Refining an antibody Fv against a Listeria VRR-NUC protein

The starting design was an antibody Fv that sat with its third heavy-chain loop, CDR-H3, along a strand of its target, a VRR-NUC domain-containing protein from Listeria. Each effect reported here rests on a predicted interface, so structures and outcomes alike were computed, not measured.

Target sequence: MKENDIENYLIREVKKRKGVCLKWVSPGNSGVPDRIVMNQKADFFIELKKPGEEPSPLQKFWIRKLTDLNKLVFVIDSKEGVDVFIRDVFSR

Starting design: VH: EVQLVQSGAEVKKPGSSVKVSCKASGYTFTYDYMHWVRQAPGQGLEWIGEIDISDGDTNYNQKFKDRATLTVDKSTSTAYMELSSLRSEDTAVYYCARGYSGITIIFIFAIWGQGTLVTVSS VL: DIQMTQSPSSVSASVGDRVTITCKASQGISLNLAWYQQKPGKSPKLLIYAGFIRASGVPSRFSDSGSGTDFTLTISSLQPEDFATYFCQQYYSSTITFGGGTKVEIK

Folding the sequences together gives this model.
């Protein structure tokens, strides 16, 4: 399973629930999470990895930093993880 | 099905050490945090610490920092918690816990081991 | 450390009742709060995290509200299987702490 396959699945499942899933690019700040998902309840920062791949040291820094700032941060490495995220966050 | 299976109950003397194991099954042991929490009989929950499974980095509750050691063995998908200089007040059920399979949400405990009773008595 | 104070320590209620459990943090924790259910002899079970997100398989009768320092877990219509002890947990600071627990007993 490639990271792009998981990312495309996330985008599709969020769109089905009328959410927003935007690529996050921060010039000068390498390693920020890949996506920001938004719905009526909150904003969610998503780091995507292929199965068995760990975040880089810089990605771990941003995951911890954003968590310490009380942001909702999820690291997802499978379609099953996307399913858990969607079910929990977009439950009717 | 994802499970955390812990080692069996132990009876220990004051001043000794205990090492509790927590074996993960049903998923790849990848980027995630493993947490250890204890519960004395009839009492609430007390967090001991956490370990980043991917690189072994640890964060301990200051109360346990001098006595607790958390480790992981990726090749066997097993986490360990060692507590030294045991006292009677360390008698408790010790749990390992983590987030969901396939998704890491730091600091929440979706999957728990069955618990390991450690009894410290003379 | 951030102290988490739960109240009441126990409550007796009937099936169908609305039950509320409060959790107060000694300082602001934003939405960095989770709730757990624990039945006798069993491991805790995650109910709610991030102050509002219901975990997989948790019935809709469980909800929470609040932010900052004051949080409330509500069981809108108590069922026989909800007889348990409930704990809140903060994860705002690097040291995780739990509330003392609330035992829900059926009359």
């Amino acid at each position: 399973m490639k990271e792009n396959d998981i990312e495309n699945y996330l985008i599709r499942e969020v769109k089905k629930r009328k959410g927003v899933c935007l690529k996050w690019v921060s010039p000068g700040n390498s390693g920020v999470p890949d996506r920001i998902v938004m719905n009526q309840k909150a904003d969610f920062f998503i780091e995507l990895k292929k199965p068995g791949e760990e975040p880089s040291p810089l990605q771990k820094f941003w995951i911890r930093k954003l968590t310490d700032l009380n942001k909702l941060v999820f690291v997802i490495d499978s379609k099953e993880g996307v399913d858990v995220f969607i079910r929990d966050v977009f439950s009717r | 099905e994802v499970q955390l299976v812990q080692s069996g109950a132990e009876v220990k003397k004051p001043g000794s050490s205990v090492k509790v194991s927590c074996k993960a099954s049903g998923y790849t042991f990848t980027y995630d945090y493993m947490h250890w929490v204890r519960q004395a009989p009839g009492q609430g929950l007390e967090w001991i610490g956490e370990i980043d499974i991917s690189d072994g980095d640890t964060n301990y509750n200051q109360k346990f920092k001098d006595r607790a050691t958390l480790t992981v063995d990726k090749s066997t998908s097993t986490a360990y918690m060692e507590l030294s200089s045991l006292r009677s007040e360390d008698t408790a059920v010790y749990y390992c816990a983590r987030g969901y399979s396939g998704i890491t949400i730091i600091f929440i405990f979706a999957i728990w081991g069955q618990g390991t009773l450690v009894t410290v008595s003379s | 450390d951030i102290q988490m104070t739960q109240s009441p320590s126990s409550v007796s209620a009937s099936v169908g009742d609305r039950v509320t459990i409060t959790c107060k943090a000694s300082q602001g924790i934003s939405l960095n709060l989770a709730w757990y259910q624990q039945k006798p002899g069993k491991s805790p079970k995650l109910l709610i995290y991030a102050g509002f997100i219901r975990a997989s398989g948790v019935p809709s009768r469980f909800s929470d509200s609040g932010s900052g320092t004051d949080f409330t877990l509500t069981i809108s219509s108590l069922q026989p299987e909800d007889f348990a002890t409930y704990f809140c947990q903060q994860y705002y600071s690097s040291t995780i702490t739990f509330g003392g627990g609330t035992k829900v007993e059926i009359k």

Binder residues are marked HC (heavy chain) or LC (light chain) and numbered sequentially along each chain; unmarked residues belong to the target. HC Gly102 and HC Thr104 paired backbone to backbone with Asp77 and Val75. Between them, HC Ile103 rested in a hydrophobic patch formed by Phe74, Ile76, Gly81, Val84 and Phe85. Acidic CDR-H2 residues met Lys60 and Arg64 on a target helix, while the light chain reached Asn70, Arg87 and Asp88. Each trial modified the incumbent, the best design so far, and only improvements were carried forward.

Trial 1 combined HC Asp52→Ile, at a salt bridge to Lys60, with LC Tyr92→Phe, which lay against Asn70. Computed binding was essentially unchanged. LC Phe92 still met Asn70, but Lys60 lost both the bridge and its hydrogen bond from HC Ser54. The remaining bridge from HC Asp55 may have sufficed.

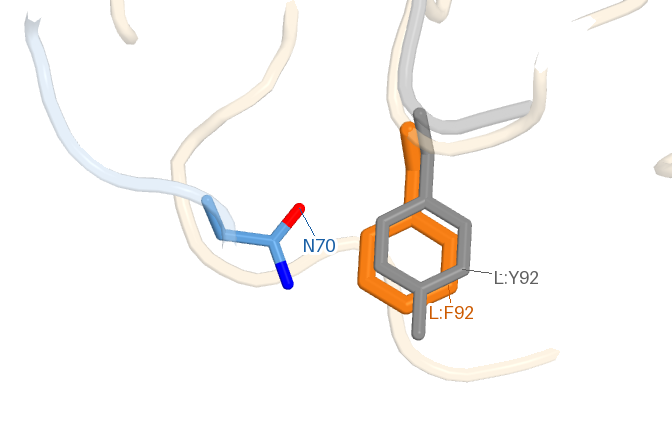
LC Tyr92→Phe beside Asn70, with the old side chain gray, the new one orange and target residues blue. Throughout, dashed lines are the polar contacts of just the one model drawn; the description keeps to bonds found in a majority of the models.

Trial 2 made four substitutions: HC Phe29→Ser, HC Ile106→Pro, LC Asn32→Gln and LC Ser56→Leu. HC Phe29 had no stable contact, and HC Ile106 grazed the Arg64 helix. LC Asn32 hydrogen-bonded to Asn70, and LC Ser56 to Arg87 and Asp88. Computed binding went up, and the variant became the incumbent. Both light-chain positions kept their packing but lost those bonds, HC Tyr100 lost its bond to Asp88, and HC Thr30 gained one to the Gly52 backbone. Proline may have stiffened CDR-H3, but the contacts did not explain the gain.

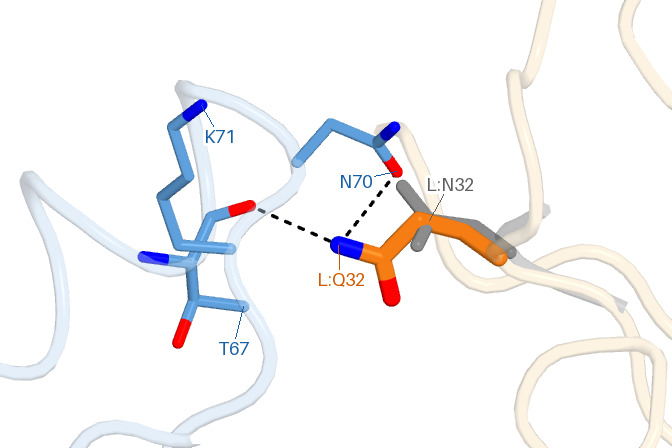
LC Asn32→Gln with Thr67, Asn70 and Lys71.

Trial 3 tested HC Ser54→Thr, where serine hydrogen-bonded to Glu54 and Lys60. Predicted binding held level. Threonine kept both bonds, suggesting that its extra methyl group was tolerated but added little.

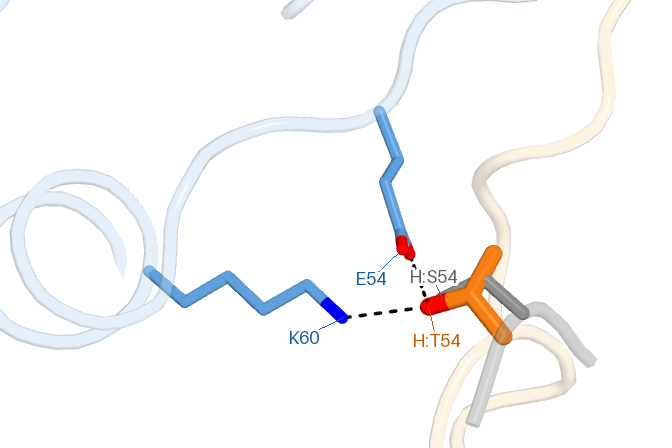
HC Ser54→Thr with Glu54 and Lys60.

Trial 4 paired HC Gly102→Tyr, at the backbone bond to Asp77, with HC Phe107→His, where the phenyl ring leaned on Arg64 and Thr67. The variant underperformed in silico. HC Tyr102 reached Glu80 but gave up the backbone bond, HC His107 found no lasting partner, and the bridge from HC Glu50 to Arg64 disappeared. Either poorer strand pairing or a looser hold on the helix could have been responsible.

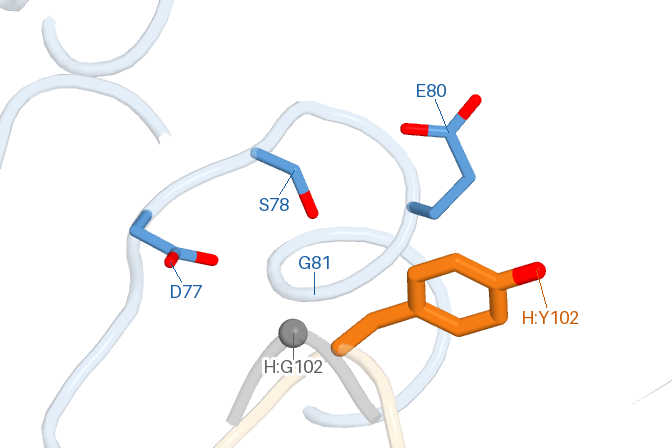
HC Gly102→Tyr with Asp77, Ser78, Glu80 and Gly81.

Trial 5 introduced HC Asp55→Glu, at a salt bridge to Lys60, and HC Ile103→Asp, in the hydrophobic patch. The predicted loss was large, and the variant could not be placed reliably on the target. The cost of burying a carboxylate among nonpolar groups was the likelier cause, although the substitutions were not separated.

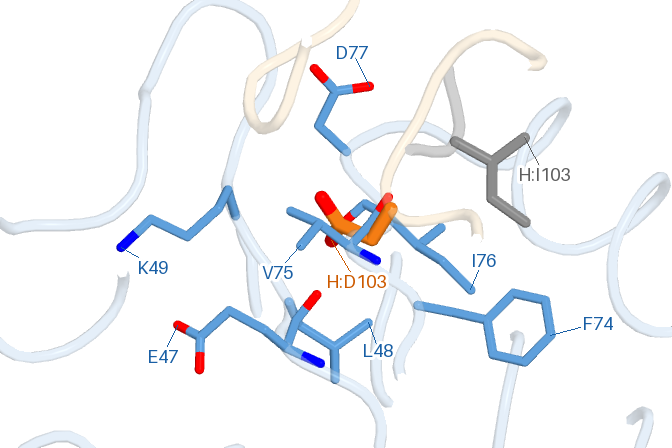
HC Ile103→Asp, overlaid on the incumbent's pose, with target residues including Phe74, Val75 and Ile76.

Trial 6 tried the reversion LC Leu56→Ser, where leucine lay against Arg87. Computed binding scarcely moved, so leucine stayed. Serine replaced the packing with a hydrogen bond to the same arginine, apparently an even exchange.

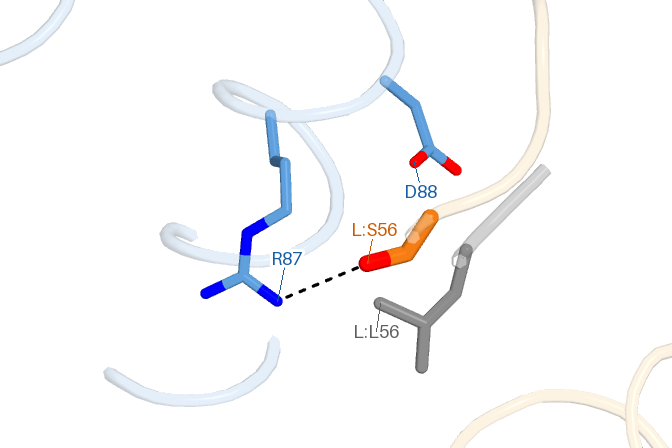
LC Leu56→Ser with Arg87 and Asp88.

Trial 7 changed two aromatic residues: HC Phe107→Tyr, against Arg64 and Thr67, and LC Tyr92→Ser, against Asn70. The pair was predicted to strengthen binding and was kept. HC Tyr107 retained the Thr67 contact and hydrogen-bonded to Arg64, while LC Ser92 bonded to Asn70. Hydroxyl groups seemed to suit this polar surface, though neither could be credited alone.

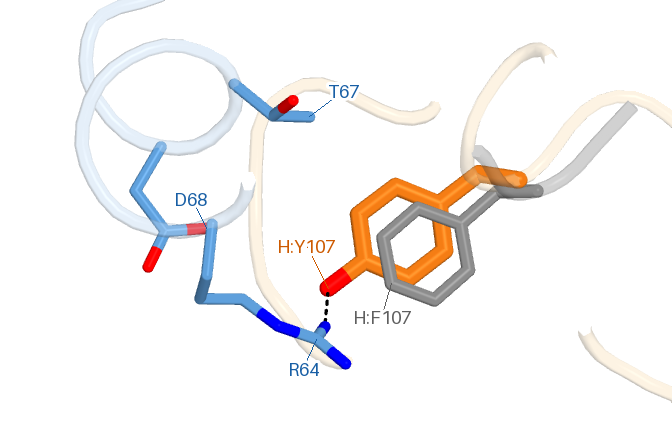
HC Phe107→Tyr with Arg64, Thr67 and Asp68.

Trial 8 brought together HC Tyr100→Gly, HC Ile105→Leu, LC Leu56→Ser and LC Ser92→Asp. The old residues touched Val84, Phe74, Arg87 and Asn70, respectively. Computed binding went down sharply. HC Leu105 still met Phe74, and LC Ser56 bonded to Arg87 and Asp88, but HC Gly100 left Val84 and LC Asp92 only brushed Asn70. The lost packing and lost hydrogen bond were plausible causes, perhaps compounded by a more flexible loop.

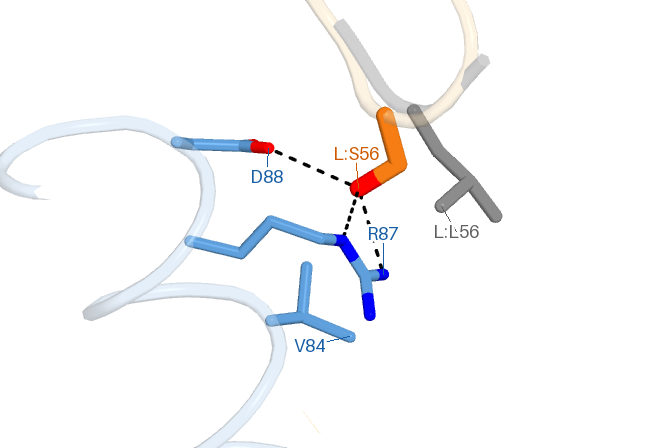
LC Leu56→Ser with Val84, Arg87 and Asp88.

Trial 9 comprised HC Ser29→Arg, at a faint contact with Asp77; HC Tyr31→Phe, against Glu54, Pro55, Lys60 and Val75; HC Glu50→Gln, at the Arg64 bridge; and HC Gly102→Thr, at the Asp77 backbone bond. The variant roughly matched the incumbent in silico and was not kept. HC Arg29 formed a salt bridge with Asp77 and bonded to the Val75 backbone, and HC Phe31 preserved the ring's packing. The Arg64 bridge and Asp77 backbone bond were lost, so gains and losses may have cancelled.

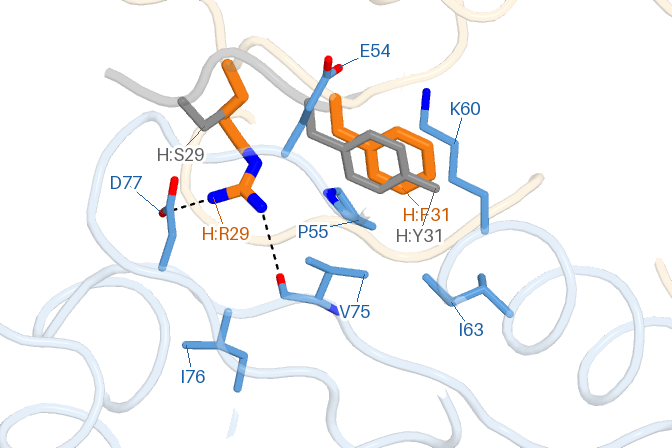
HC Tyr31→Phe and HC Ser29→Arg with Glu54, Pro55, Lys60, Val75 and Asp77.

Trial 10 made HC Thr104→Lys and HC Ile105→Leu, opposite Val75 and Phe74, along with HC Tyr107→His, at Arg64 and Thr67, and LC Leu56→Ser, at Arg87. The result was expected to be a weaker binder. The strand contacts survived, but HC His107 again failed to engage, and hydrogen bonds to Gly52 and Glu54 vanished elsewhere. Histidine may have been too small to replace the larger ring, although it was never tested alone.

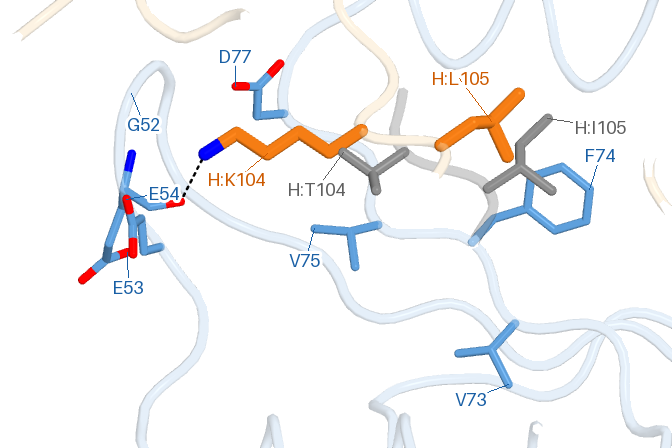
HC Thr104→Lys and HC Ile105→Leu with Gly52, Glu54, Phe74, Val75 and Asp77.

Trial 11 joined HC Pro106→Ile, where proline skimmed Ile63, Thr67 and Val73, with LC Ile29→Val, at the fringe of Asn70. There was no clear predicted change. LC Val29 remained peripheral, while HC Ile106 settled against Ile63, Arg64 and Thr67. That extra packing may merely have offset the rigidity lost with proline.

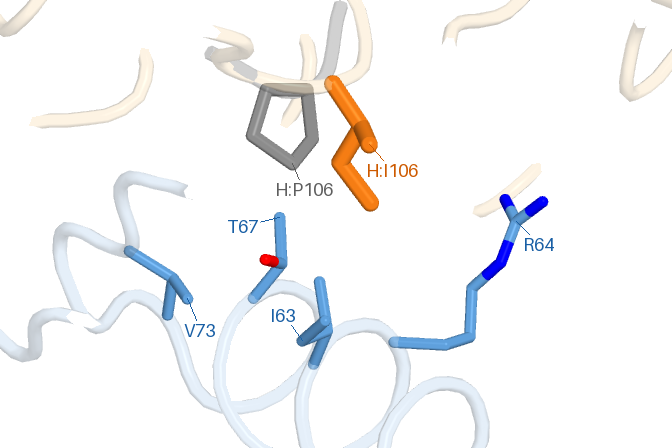
HC Pro106→Ile with Ile63, Arg64, Thr67 and Val73.

Trial 12 tested LC Ser94→Gly at a CDR-L3 position with no persistent target contact. It gave a predicted gain and became the incumbent. The glycine backbone hydrogen-bonded to Asp68, and HC Pro106 now rested on Thr67, although LC Gln32 lost a bond to that residue's backbone. Lacking a side chain, glycine probably let the loop adopt a shape that reached Asp68.

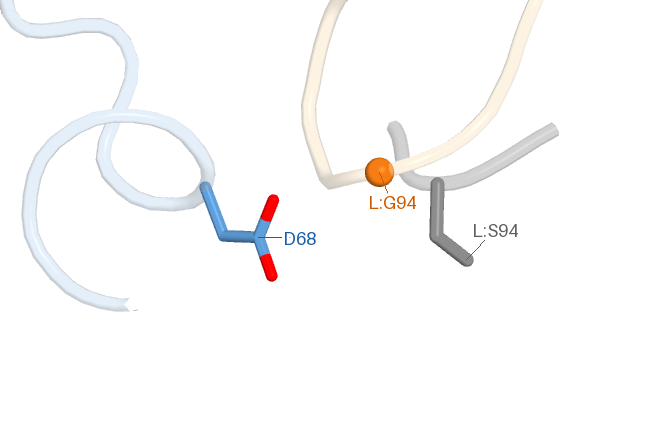
LC Ser94→Gly with Asp68.

Trial 13 combined HC Phe109→Ala, at a CDR-H3 residue with no regular target partner, and LC Leu56→Ser, beside Arg87. The variant outperformed the incumbent in silico and replaced it. LC Ser56 bonded to Arg87 and Asp88, and HC Tyr107 gained a bond to Asp68. Because the serine reversion alone had been neutral earlier, HC Ala109 may have helped indirectly by letting the loop resettle, though it made no stable contact itself.

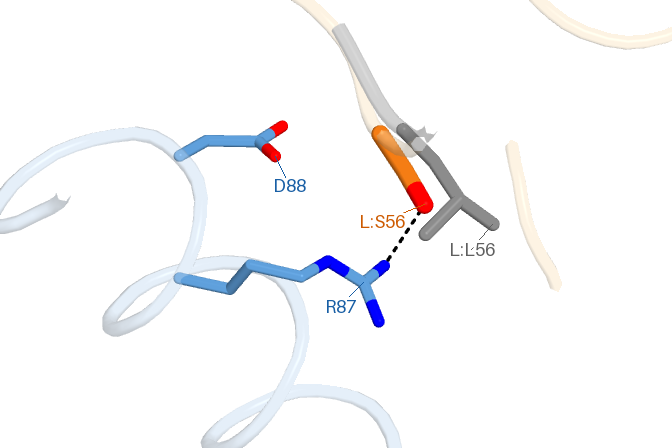
LC Leu56→Ser beside Arg87 and Asp88.

Trial 14 introduced HC Tyr31→Arg, where the ring lay against Glu54, Pro55, Lys60 and Val75, and HC Ser101→Arg, where serine grazed Glu80 and Gly81. These were predicted to weaken binding greatly. The arginines formed salt bridges with Asp77 and Glu80, respectively, but HC Arg31 no longer touched Lys60 or Val75, and HC Thr30 lost its bond to Gly52. The new charge pairs apparently could not repay the loss of aromatic packing.

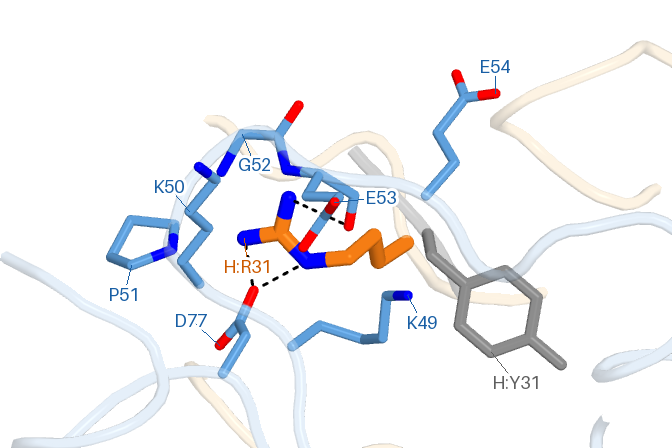
HC Tyr31→Arg with Gly52, Glu53, Glu54 and Asp77.

Trial 15 altered two residues that bonded through their backbones: HC Thr104→Asn, opposite Val75, and LC Gly94→Ala, opposite Asp68. Computed binding went far down. HC Asn104 kept its strand bond, but Asp68 lost its bonds from both chains, and HC Pro106 slipped from Thr67. The behaviour of alanine, like that of serine, suggested a need for glycine, although asparagine's lower preference for strands may also have contributed.

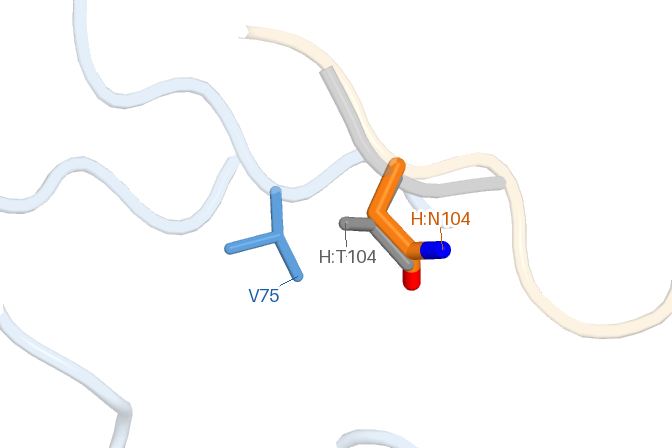
HC Thr104→Asn with Val75.

Trial 16 paired HC Ile103→Ser, in the hydrophobic patch, with LC Tyr49→Lys, at a framework residue that touched Phe74 and hydrogen-bonded to Asp88. The variant was expected to be a much weaker binder. HC Ser103 bonded to the Gly81 backbone but gave up Phe74, Ile76 and Phe85, while LC Lys49 bridged to Asp88 and also left Phe74. Polar contacts again seemed poor compensation for lost packing.

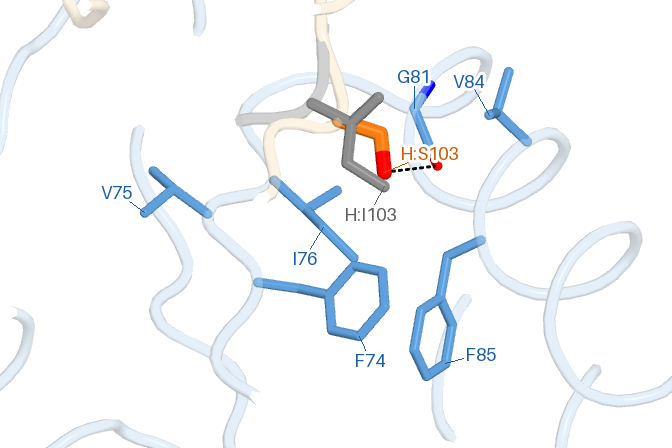
HC Ile103→Ser with Phe74, Ile76, Gly81, Val84 and Phe85.

The best design was the one from trial 13, predicted to bind far more strongly than the start. It carried HC Phe29→Ser, HC Ile106→Pro, HC Phe107→Tyr, HC Phe109→Ala, LC Asn32→Gln, LC Tyr92→Ser and LC Ser94→Gly, with LC Ser56 restored.

Final design: VH: EVQLVQSGAEVKKPGSSVKVSCKASGYTSTYDYMHWVRQAPGQGLEWIGEIDISDGDTNYNQKFKDRATLTVDKSTSTAYMELSSLRSEDTAVYYCARGYSGITIPYIAAIWGQGTLVTVSS VL: DIQMTQSPSSVSASVGDRVTITCKASQGISLQLAWYQQKPGKSPKLLIYAGFIRASGVPSRFSDSGSGTDFTLTISSLQPEDFATYFCQQYSSGTITFGGGTKVEIK

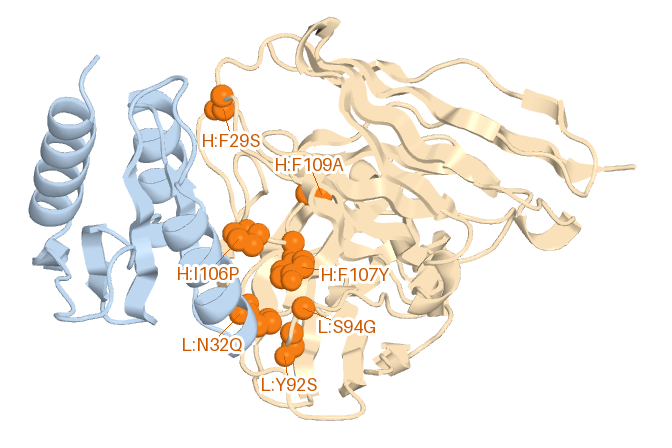
The final complex, with the target pale blue, the binder pale orange and side chains that differ from the start as orange spheres.

Against this target, the predictions favored a binder that paired with the strand through HC Gly102 and HC Thr104 and covered the surface around it with nonpolar side chains. That meant branched aliphatic residues at HC 103 and HC 105, and aromatic rings at HC 31, HC 100 and LC 49. Around this core, they favored tyrosine at HC 107 for Arg64, Thr67 and Asp68, a small hydroxyl-bearing residue at LC 92 for Asn70, and glycine at LC 94, the only gain traced to a single substitution. Acidic CDR-H2 residues complemented Lys60 and Arg64, although some of their bridges appeared dispensable. The changes to avoid, inferred from combined substitutions, were polar or charged residues at HC 103, histidine at HC 107, a side chain at LC 94, and trading an aromatic contact for a salt bridge.